# Nanobody mutations against an isochorismatase family protein

The target is an isochorismatase family protein from an Acidobacteriota bacterium, possibly a single domain of it.

Target sequence: MKHPSILNPRRAALAVIDMQEAFRPMIEGFADYAQRIAVLVQACRTLNVPILVTEQYPKGLGHTVAEIAAHLPEDLTPLEKLTFSACGVQEFDTQLRERHAEQVIVCGIEAHICVSQTVHDLLRLGYQVQLASDAIAARLPQNRDVALQKMTSHGAVMSSVEMAVFELCGAAGTDEFKQIQRLVKELR

The site combines helical residues (A22, F23, M26, K59, G60, L61, C114), the strand residue Q56, and loop residues (D18, Y57, L82, T83, F84, E110, I113, R139). The binder is a nanobody, numbered sequentially along its chain rather than by an antibody convention.

Starting nanobody: QVQLQESGGGLVQAGGSLRLSCKASGILSSSYLLTWYRQAPGKERELVALILYGGLTVTVDSVKGRFTISRDNVQNTVYLEMNNLKPEDTAVYYCNAIDLDTAEEYWGQGTQVTVSS

Structure prediction before any mutation:
Amino acid sequence: MKHPSILNPRRAALAVIDMQEAFRPMIEGFADYAQRIAVLVQACRTLNVPILVTEQYPKGLGHTVAEIAAHLPEDLTPLEKLTFSACGVQEFDTQLRERHAEQVIVCGIEAHICVSQTVHDLLRLGYQVQLASDAIAARLPQNRDVALQKMTSHGAVMSSVEMAVFELCGAAGTDEFKQIQRLVKELR
Amino acid sequence: QVQLQESGGGLVQAGGSLRLSCKASGILSSSYLLTWYRQAPGKERELVALILYGGLTVTVDSVKGRFTISRDNVQNTVYLEMNNLKPEDTAVYYCNAIDLDTAEEYWGQGTQVTVSS
């Protein structure tokens, strides 16, 4: 039996928050964040971990960037929201409950706005939240740092893409492990 | 509650300029997504430009480089600066505000813009 803070692929879900084209020019290093999220998405698919994607007002702000969207299941429909928190969309919580999620890995933008408010709602609802901190961004680095501190002080578990992926994988010597190793080599 | 009132429309010759204003009766906090829409005769209402927290603006391709959205938080006013107007810009222009804390949406009554050739 592993410690409760170790990710379990049967009880985990991934939430990708608002990685949309309109935000690309305002976030330094956006392409690197998108690439790390693409790795996390691909790892979750390999390990059968459910993926949820949100889009803030996509009619005006565009859709999830191609670097990520290319790796999503074809039948996945991003959840459109008009609220900061993803939990403002009832279907977000409904999908987590239907998939029996207890651990939610969170990545995306912006750390101190939609990400932070989503994380705090998830914590209030009783989920364990894992922060893929190298895949959580903000326009200003100070806001990212403050947001991570606030979320962890209220019970979110600090993590990283590589840490999350290897915890979900759990074992070496499988075909899944070999695929995971190839994906992790893409991280910089 | 927020009430929105547009002004600044009118008749203008092609190539001309207009500035639309949208005055809010309440405070337009940074939590509001502010959008200008337009509806030409016989067509669906379409998004023209938006402004989000942090000063992010988006304009649709058909007006990019010609229209600029801005906001004045002291005056609680949203502007649409329209330059190099074309007859196809003829429409009723609507101001829209969405409170991103509550998802509540508010519309103005609209202001007519007519661009003569």

Initially, the nanobody's framework and all its CDR loops surround target Y57 and F84 between them, with CDR2 also reaching F23, M26 and L61. All structures and binding changes described here are computational predictions, not observations. Each round mutates the reference, meaning the best design so far, and is compared with it.

## D to L at position 99

Binder D99, in CDR3, only grazes target L82. Replacing it with leucine is strongly disfavored by the calculation, and the variant cannot be placed reliably. So faint a contact does not explain this; the aspartate may instead support the loop's shape.

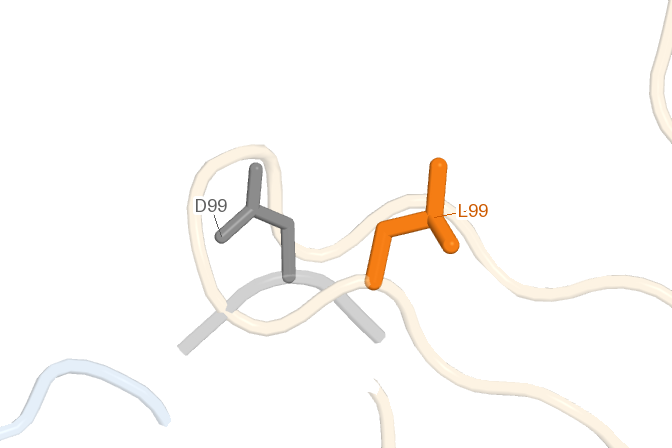
D to L at position 99, with the old side chain gray and the new one orange; target residues, otherwise blue, are too distant to be drawn. These views use one predicted model apiece and draw its polar contacts as dashes; the text follows the consensus of the predictions, so the two can differ.

## L to V at position 100

In CDR3, L100 rests against target L82 and F84 and forms a backbone-to-backbone hydrogen bond with F84. With valine, computed binding is essentially unchanged, and leucine stays. V100 holds only L82, and binder S31 and D101 also leave F84. New contacts from binder Y37 to target K59 and binder V58 to target A22 may compensate.

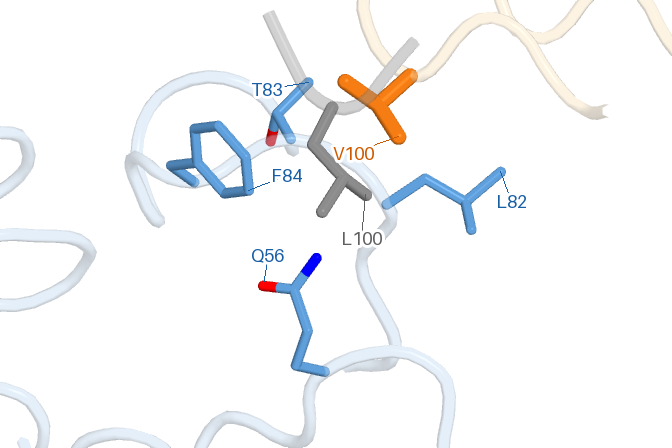
L to V at position 100, with target Q56, L82, T83 and F84.

## G to E at position 54

G54, in CDR2, lies at the edge of contact with target R139. Glutamate is expected neither to help nor to hurt, and is not kept. E54 finds no lasting partner on the target, which suggests that its charge is poorly placed to pair with the arginine.

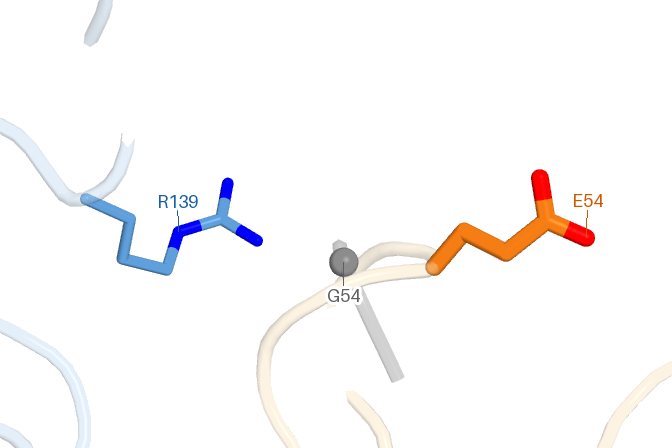
G to E at position 54, with target R139.

## L to Q at position 50

L50, in CDR2, lies against target Y57, G60 and L61. Computed binding goes down sharply with glutamine, and no dependable binding geometry emerges. A polar amide probably suits this largely nonpolar patch poorly, although there is no modelled interface to confirm it.

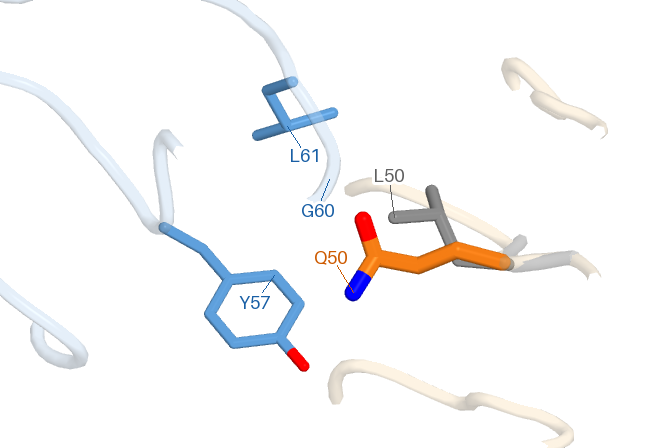
L to Q at position 50, laid onto the earlier design's pose, with target Y57, G60 and L61.

## G to D at position 55

G55, in CDR2, has no persistent contact with the target. Aspartate here is computed to be favorable, and the variant becomes the reference. D55 forms a salt bridge with target R139, and neighboring binder L56 now meets that arginine too. The gain plausibly comes from adding a charge pair without giving up an existing side-chain contact.

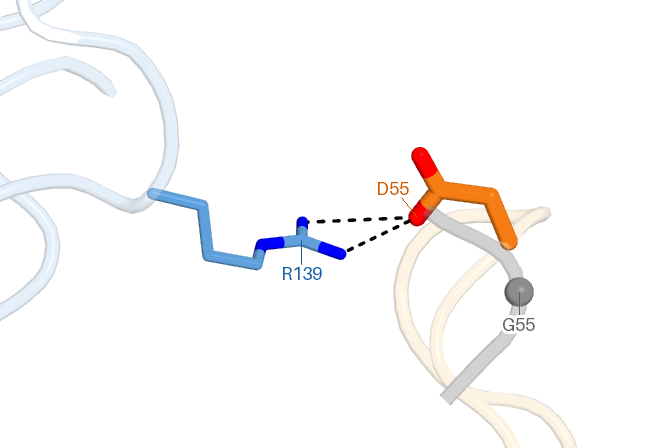
G to D at position 55, with target R139.

## Y to F at position 53

Y53, in CDR2, sits among target F23, F84 and I113. Removing its hydroxyl is expected to hurt binding. F53 keeps F84 and I113 but exchanges F23 for R139, while binder L52 loses target L61 and binder L56 loses R139. The hydroxyl may help seat the ring, and with it the surrounding loop.

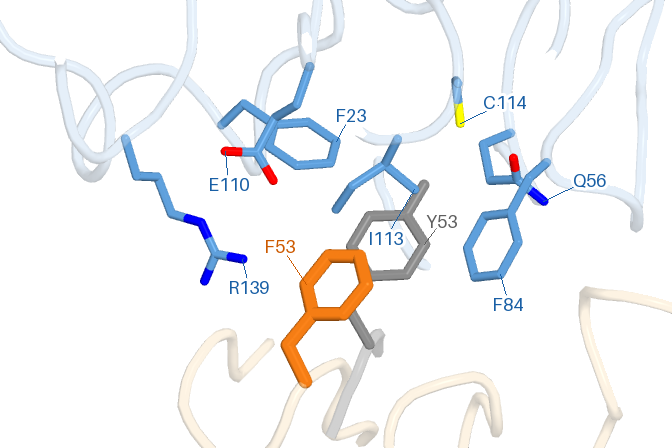
Y to F at position 53, with target residues including F23, F84, I113 and R139.

## L to M at position 56

L56, in CDR2, touches target F23, M26 and R139. Methionine leaves computed binding about level, so the reference stands. M56 retains F23 and M26 and reaches A22 in place of R139, apparently an even trade between similar hydrophobic side chains.

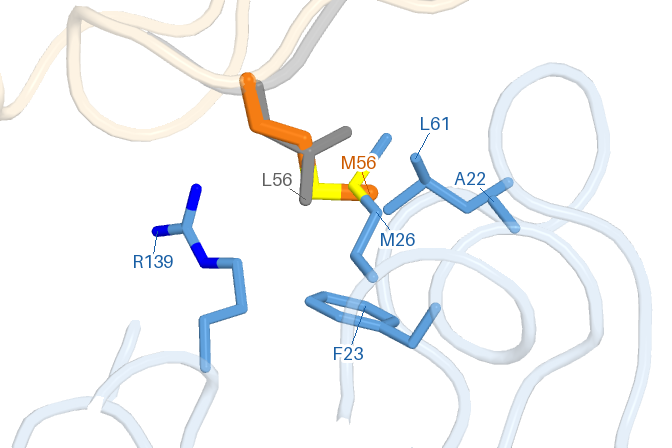
L to M at position 56, with target A22, F23, M26, L61 and R139.

## Y to T at position 53

Threonine replaces the CDR2 ring that spans target F23, F84 and I113. The calculation disfavors the mutation. T53 reaches only F84, and binder L52 and L56 again lose L61 and R139, respectively. A hydroxyl on so short a side chain seems no substitute for the reach of tyrosine.

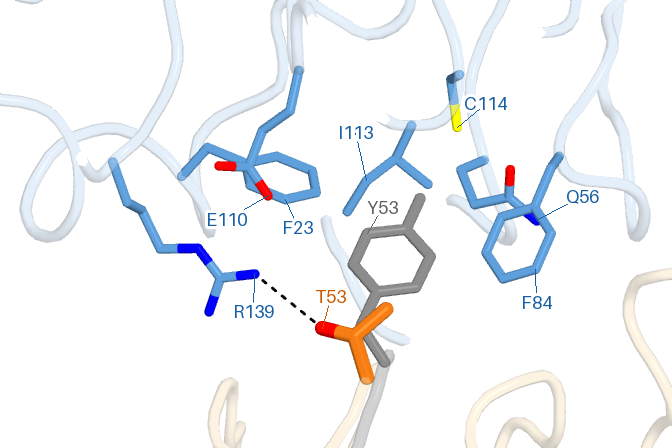
Y to T at position 53, with target residues including F23, F84 and I113.

## L to I at position 50

Isoleucine moves the branch point of L50, which contacts target Y57, G60 and L61. This is computed to be highly unfavorable. I50 keeps Y57 and G60 but not L61; farther away, target F84 loses its contact with binder S31 and its hydrogen bond to binder L100. Branching next to the backbone may shift how the nanobody sits. Together with the glutamine result, this suggests that both shape and nonpolar character matter here.

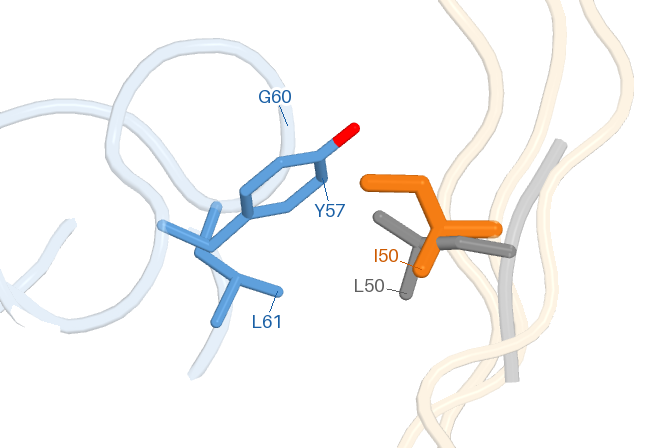
L to I at position 50, with target Y57, G60 and L61.

## Y to R at position 53

Arginine introduces a positive charge where Y53 meets target F23, F84 and I113. Computed binding goes down steeply. R53 forms a salt bridge with target E110 and keeps I113, but gives up F23 and F84, while binder L56 loses R139. The charge pair apparently cannot repay the lost aromatic contacts and the cost of partly burying a charge.

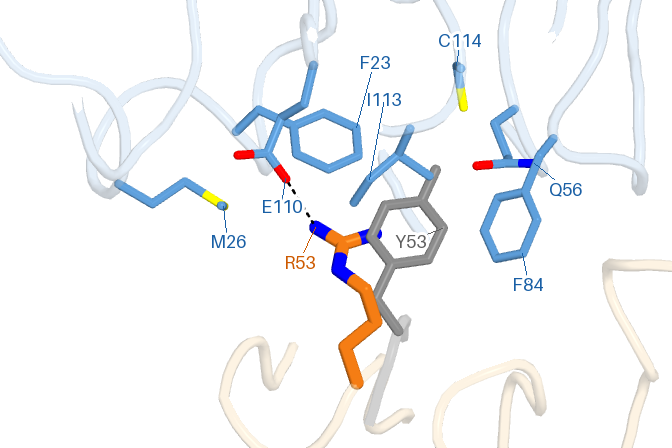
Y to R at position 53, with target residues including F23, F84, E110 and I113.

## L to I at position 52

In the current reference, L52 of CDR2 contacts target L61. Isoleucine is favored by the calculation and is carried forward alongside D55. I52 keeps L61 and adds target Q56, and binder Y53 now hydrogen-bonds to Q56. The altered branching may settle the loop so that the tyrosine hydroxyl finds a partner.

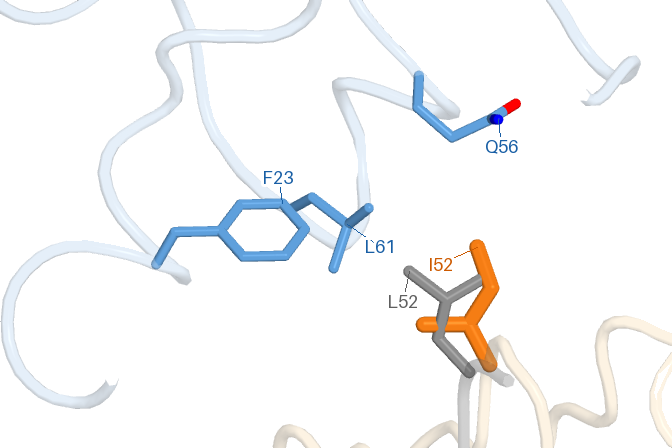
L to I at position 52, with target F23, Q56 and L61.

## L to H at position 100

Histidine replaces the CDR3 leucine that touches target L82 and F84 and bonds to the F84 backbone. The mutation is expected to hurt. H100 still touches F84, but trades that bond and the nonpolar L82 contact for a hydrogen bond to the L82 backbone. Binder S31 and D101 leave F84, and Y53 loses its bond to target Q56. A polar ring may fit poorly where leucine and valine both sit comfortably.

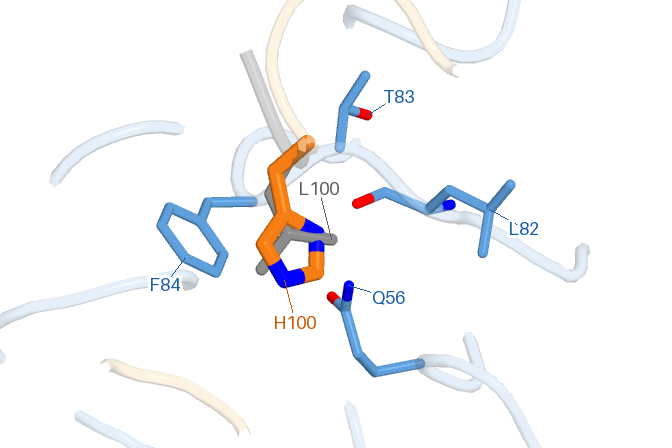
L to H at position 100, with target Q56, L82, T83 and F84.

## Y to F at position 53, alongside I52

Y53 now contacts target F23, F84, I113 and C114 and hydrogen-bonds to Q56. In this setting, phenylalanine is strongly disfavored by the calculation. F53 retains F23, F84 and I113, but loses C114 and cannot make the hydrogen bond. The penalty is larger than before, plausibly because the hydroxyl now has a defined partner.

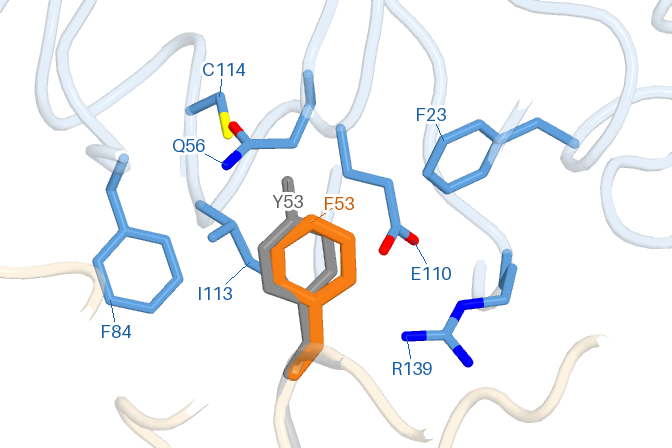
Y to F at position 53, with target residues including F23, Q56, F84, I113 and C114.

## Y to V at position 53

Valine shortens the side chain that links target F23, F84, I113, C114 and Q56. Computed binding goes down. V53 keeps only F84 and I113; binder I52 also loses Q56, and D101 loses F84. Valine is probably too small to fill the space, though the contacts do not explain why it costs less than phenylalanine.

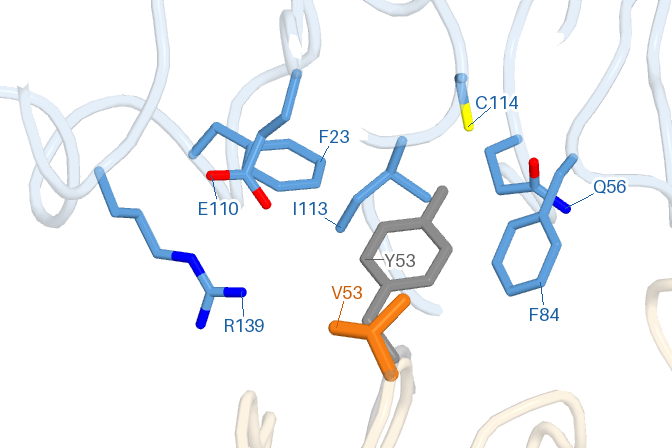
Y to V at position 53, with target residues including F23, Q56, F84 and I113.

## L to Q at position 100

Glutamine takes the place of L100 against target L82 and F84. The change is computed to be unfavorable. Q100 preserves the F84 contact and backbone bond and adds a hydrogen bond to the L82 backbone, yet the nonpolar L82 contact disappears, as does the bond from binder Y53 to target Q56. Histidine shares these losses, suggesting that a nonpolar side chain here is worth more than an added hydrogen bond.

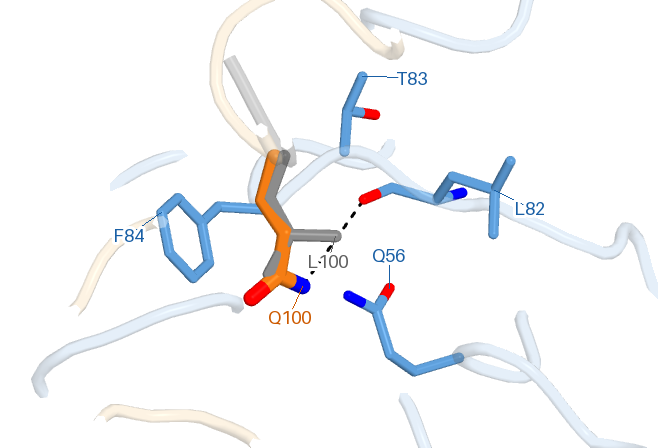
L to Q at position 100, with target Q56, L82, T83 and F84.

## A to R at position 103

A103, in CDR3, just brushes target L82 and T83. Arginine is expected to hurt binding. R103 lies against T83 and hydrogen-bonds to the backbone of target G88, but binder I52 and Y53 both lose Q56. The new contacts at the rim may pull CDR2 out of position.

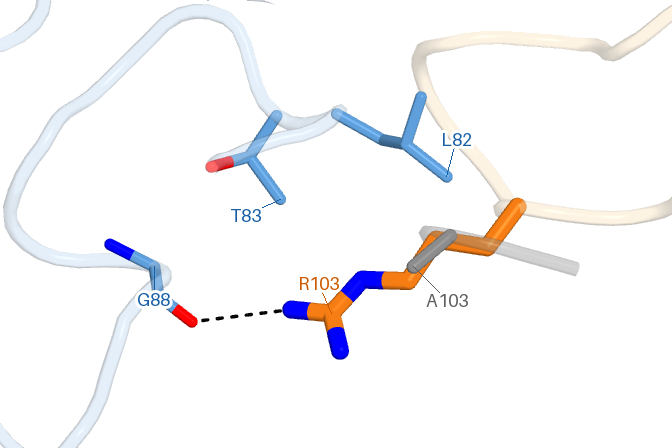
A to R at position 103, with target L82, T83 and G88.

## L to M at position 56, alongside I52

Methionine again replaces L56, which contacts target F23, M26 and R139. The calculation shows no clear preference, and leucine stays. M56 keeps these partners and adds A22, while binder I52 loses target Q56, so gain and loss may cancel.

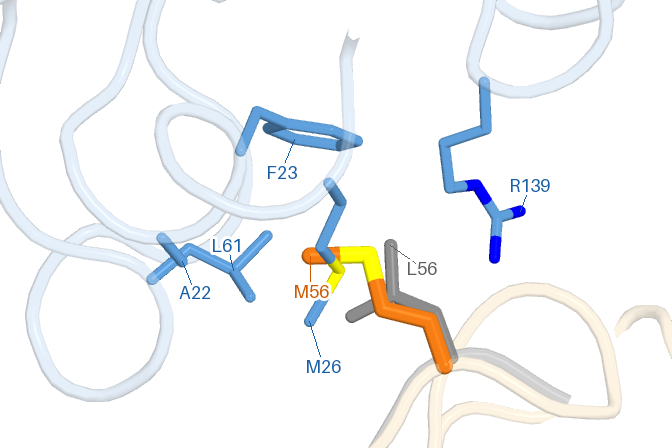
L to M at position 56, with target A22, F23, M26, L61 and R139.

## The final design

The best design carries G to D at position 55 and L to I at position 52. Its computed binding is far better than that of the start, with moderate confidence in the predicted interface.

Final nanobody: QVQLQESGGGLVQAGGSLRLSCKASGILSSSYLLTWYRQAPGKERELVALIIYGDLTVTVDSVKGRFTISRDNVQNTVYLEMNNLKPEDTAVYYCNAIDLDTAEEYWGQGTQVTVSS

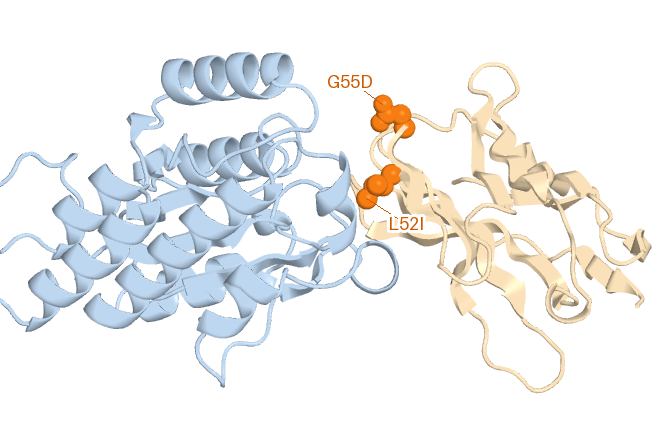
The final complex, with the target pale blue, the binder pale orange and the side chains that differ from the start as orange spheres.

## What this target wants from a binder

The predictions favor a largely hydrophobic interface with a few well-placed polar bonds, centered on CDR2. Binder position 53 prefers tyrosine, whose ring lies among target F23, F84, I113 and C114 while its hydroxyl can reach Q56. Isoleucine at 52 appears to support that arrangement. An aspartate at 55 pairs with target R139, whereas glutamate at 54 brings no predicted gain.

Position 50 favors leucine against target Y57 and G60. Position 56 accepts leucine or methionine against F23 and M26, and position 100 suits a nonpolar side chain beside L82, with valine matching leucine in the starting design. Binder L33, Y37 and L47 also contact target Y57, but remain untested.

The calculations argue against replacing Y53 or D99 with the residues tried, against glutamine or isoleucine at 50, polar side chains at 100, and arginine at 103. On this surface, a new hydrogen bond or salt bridge is predicted to help only when the surrounding contacts survive.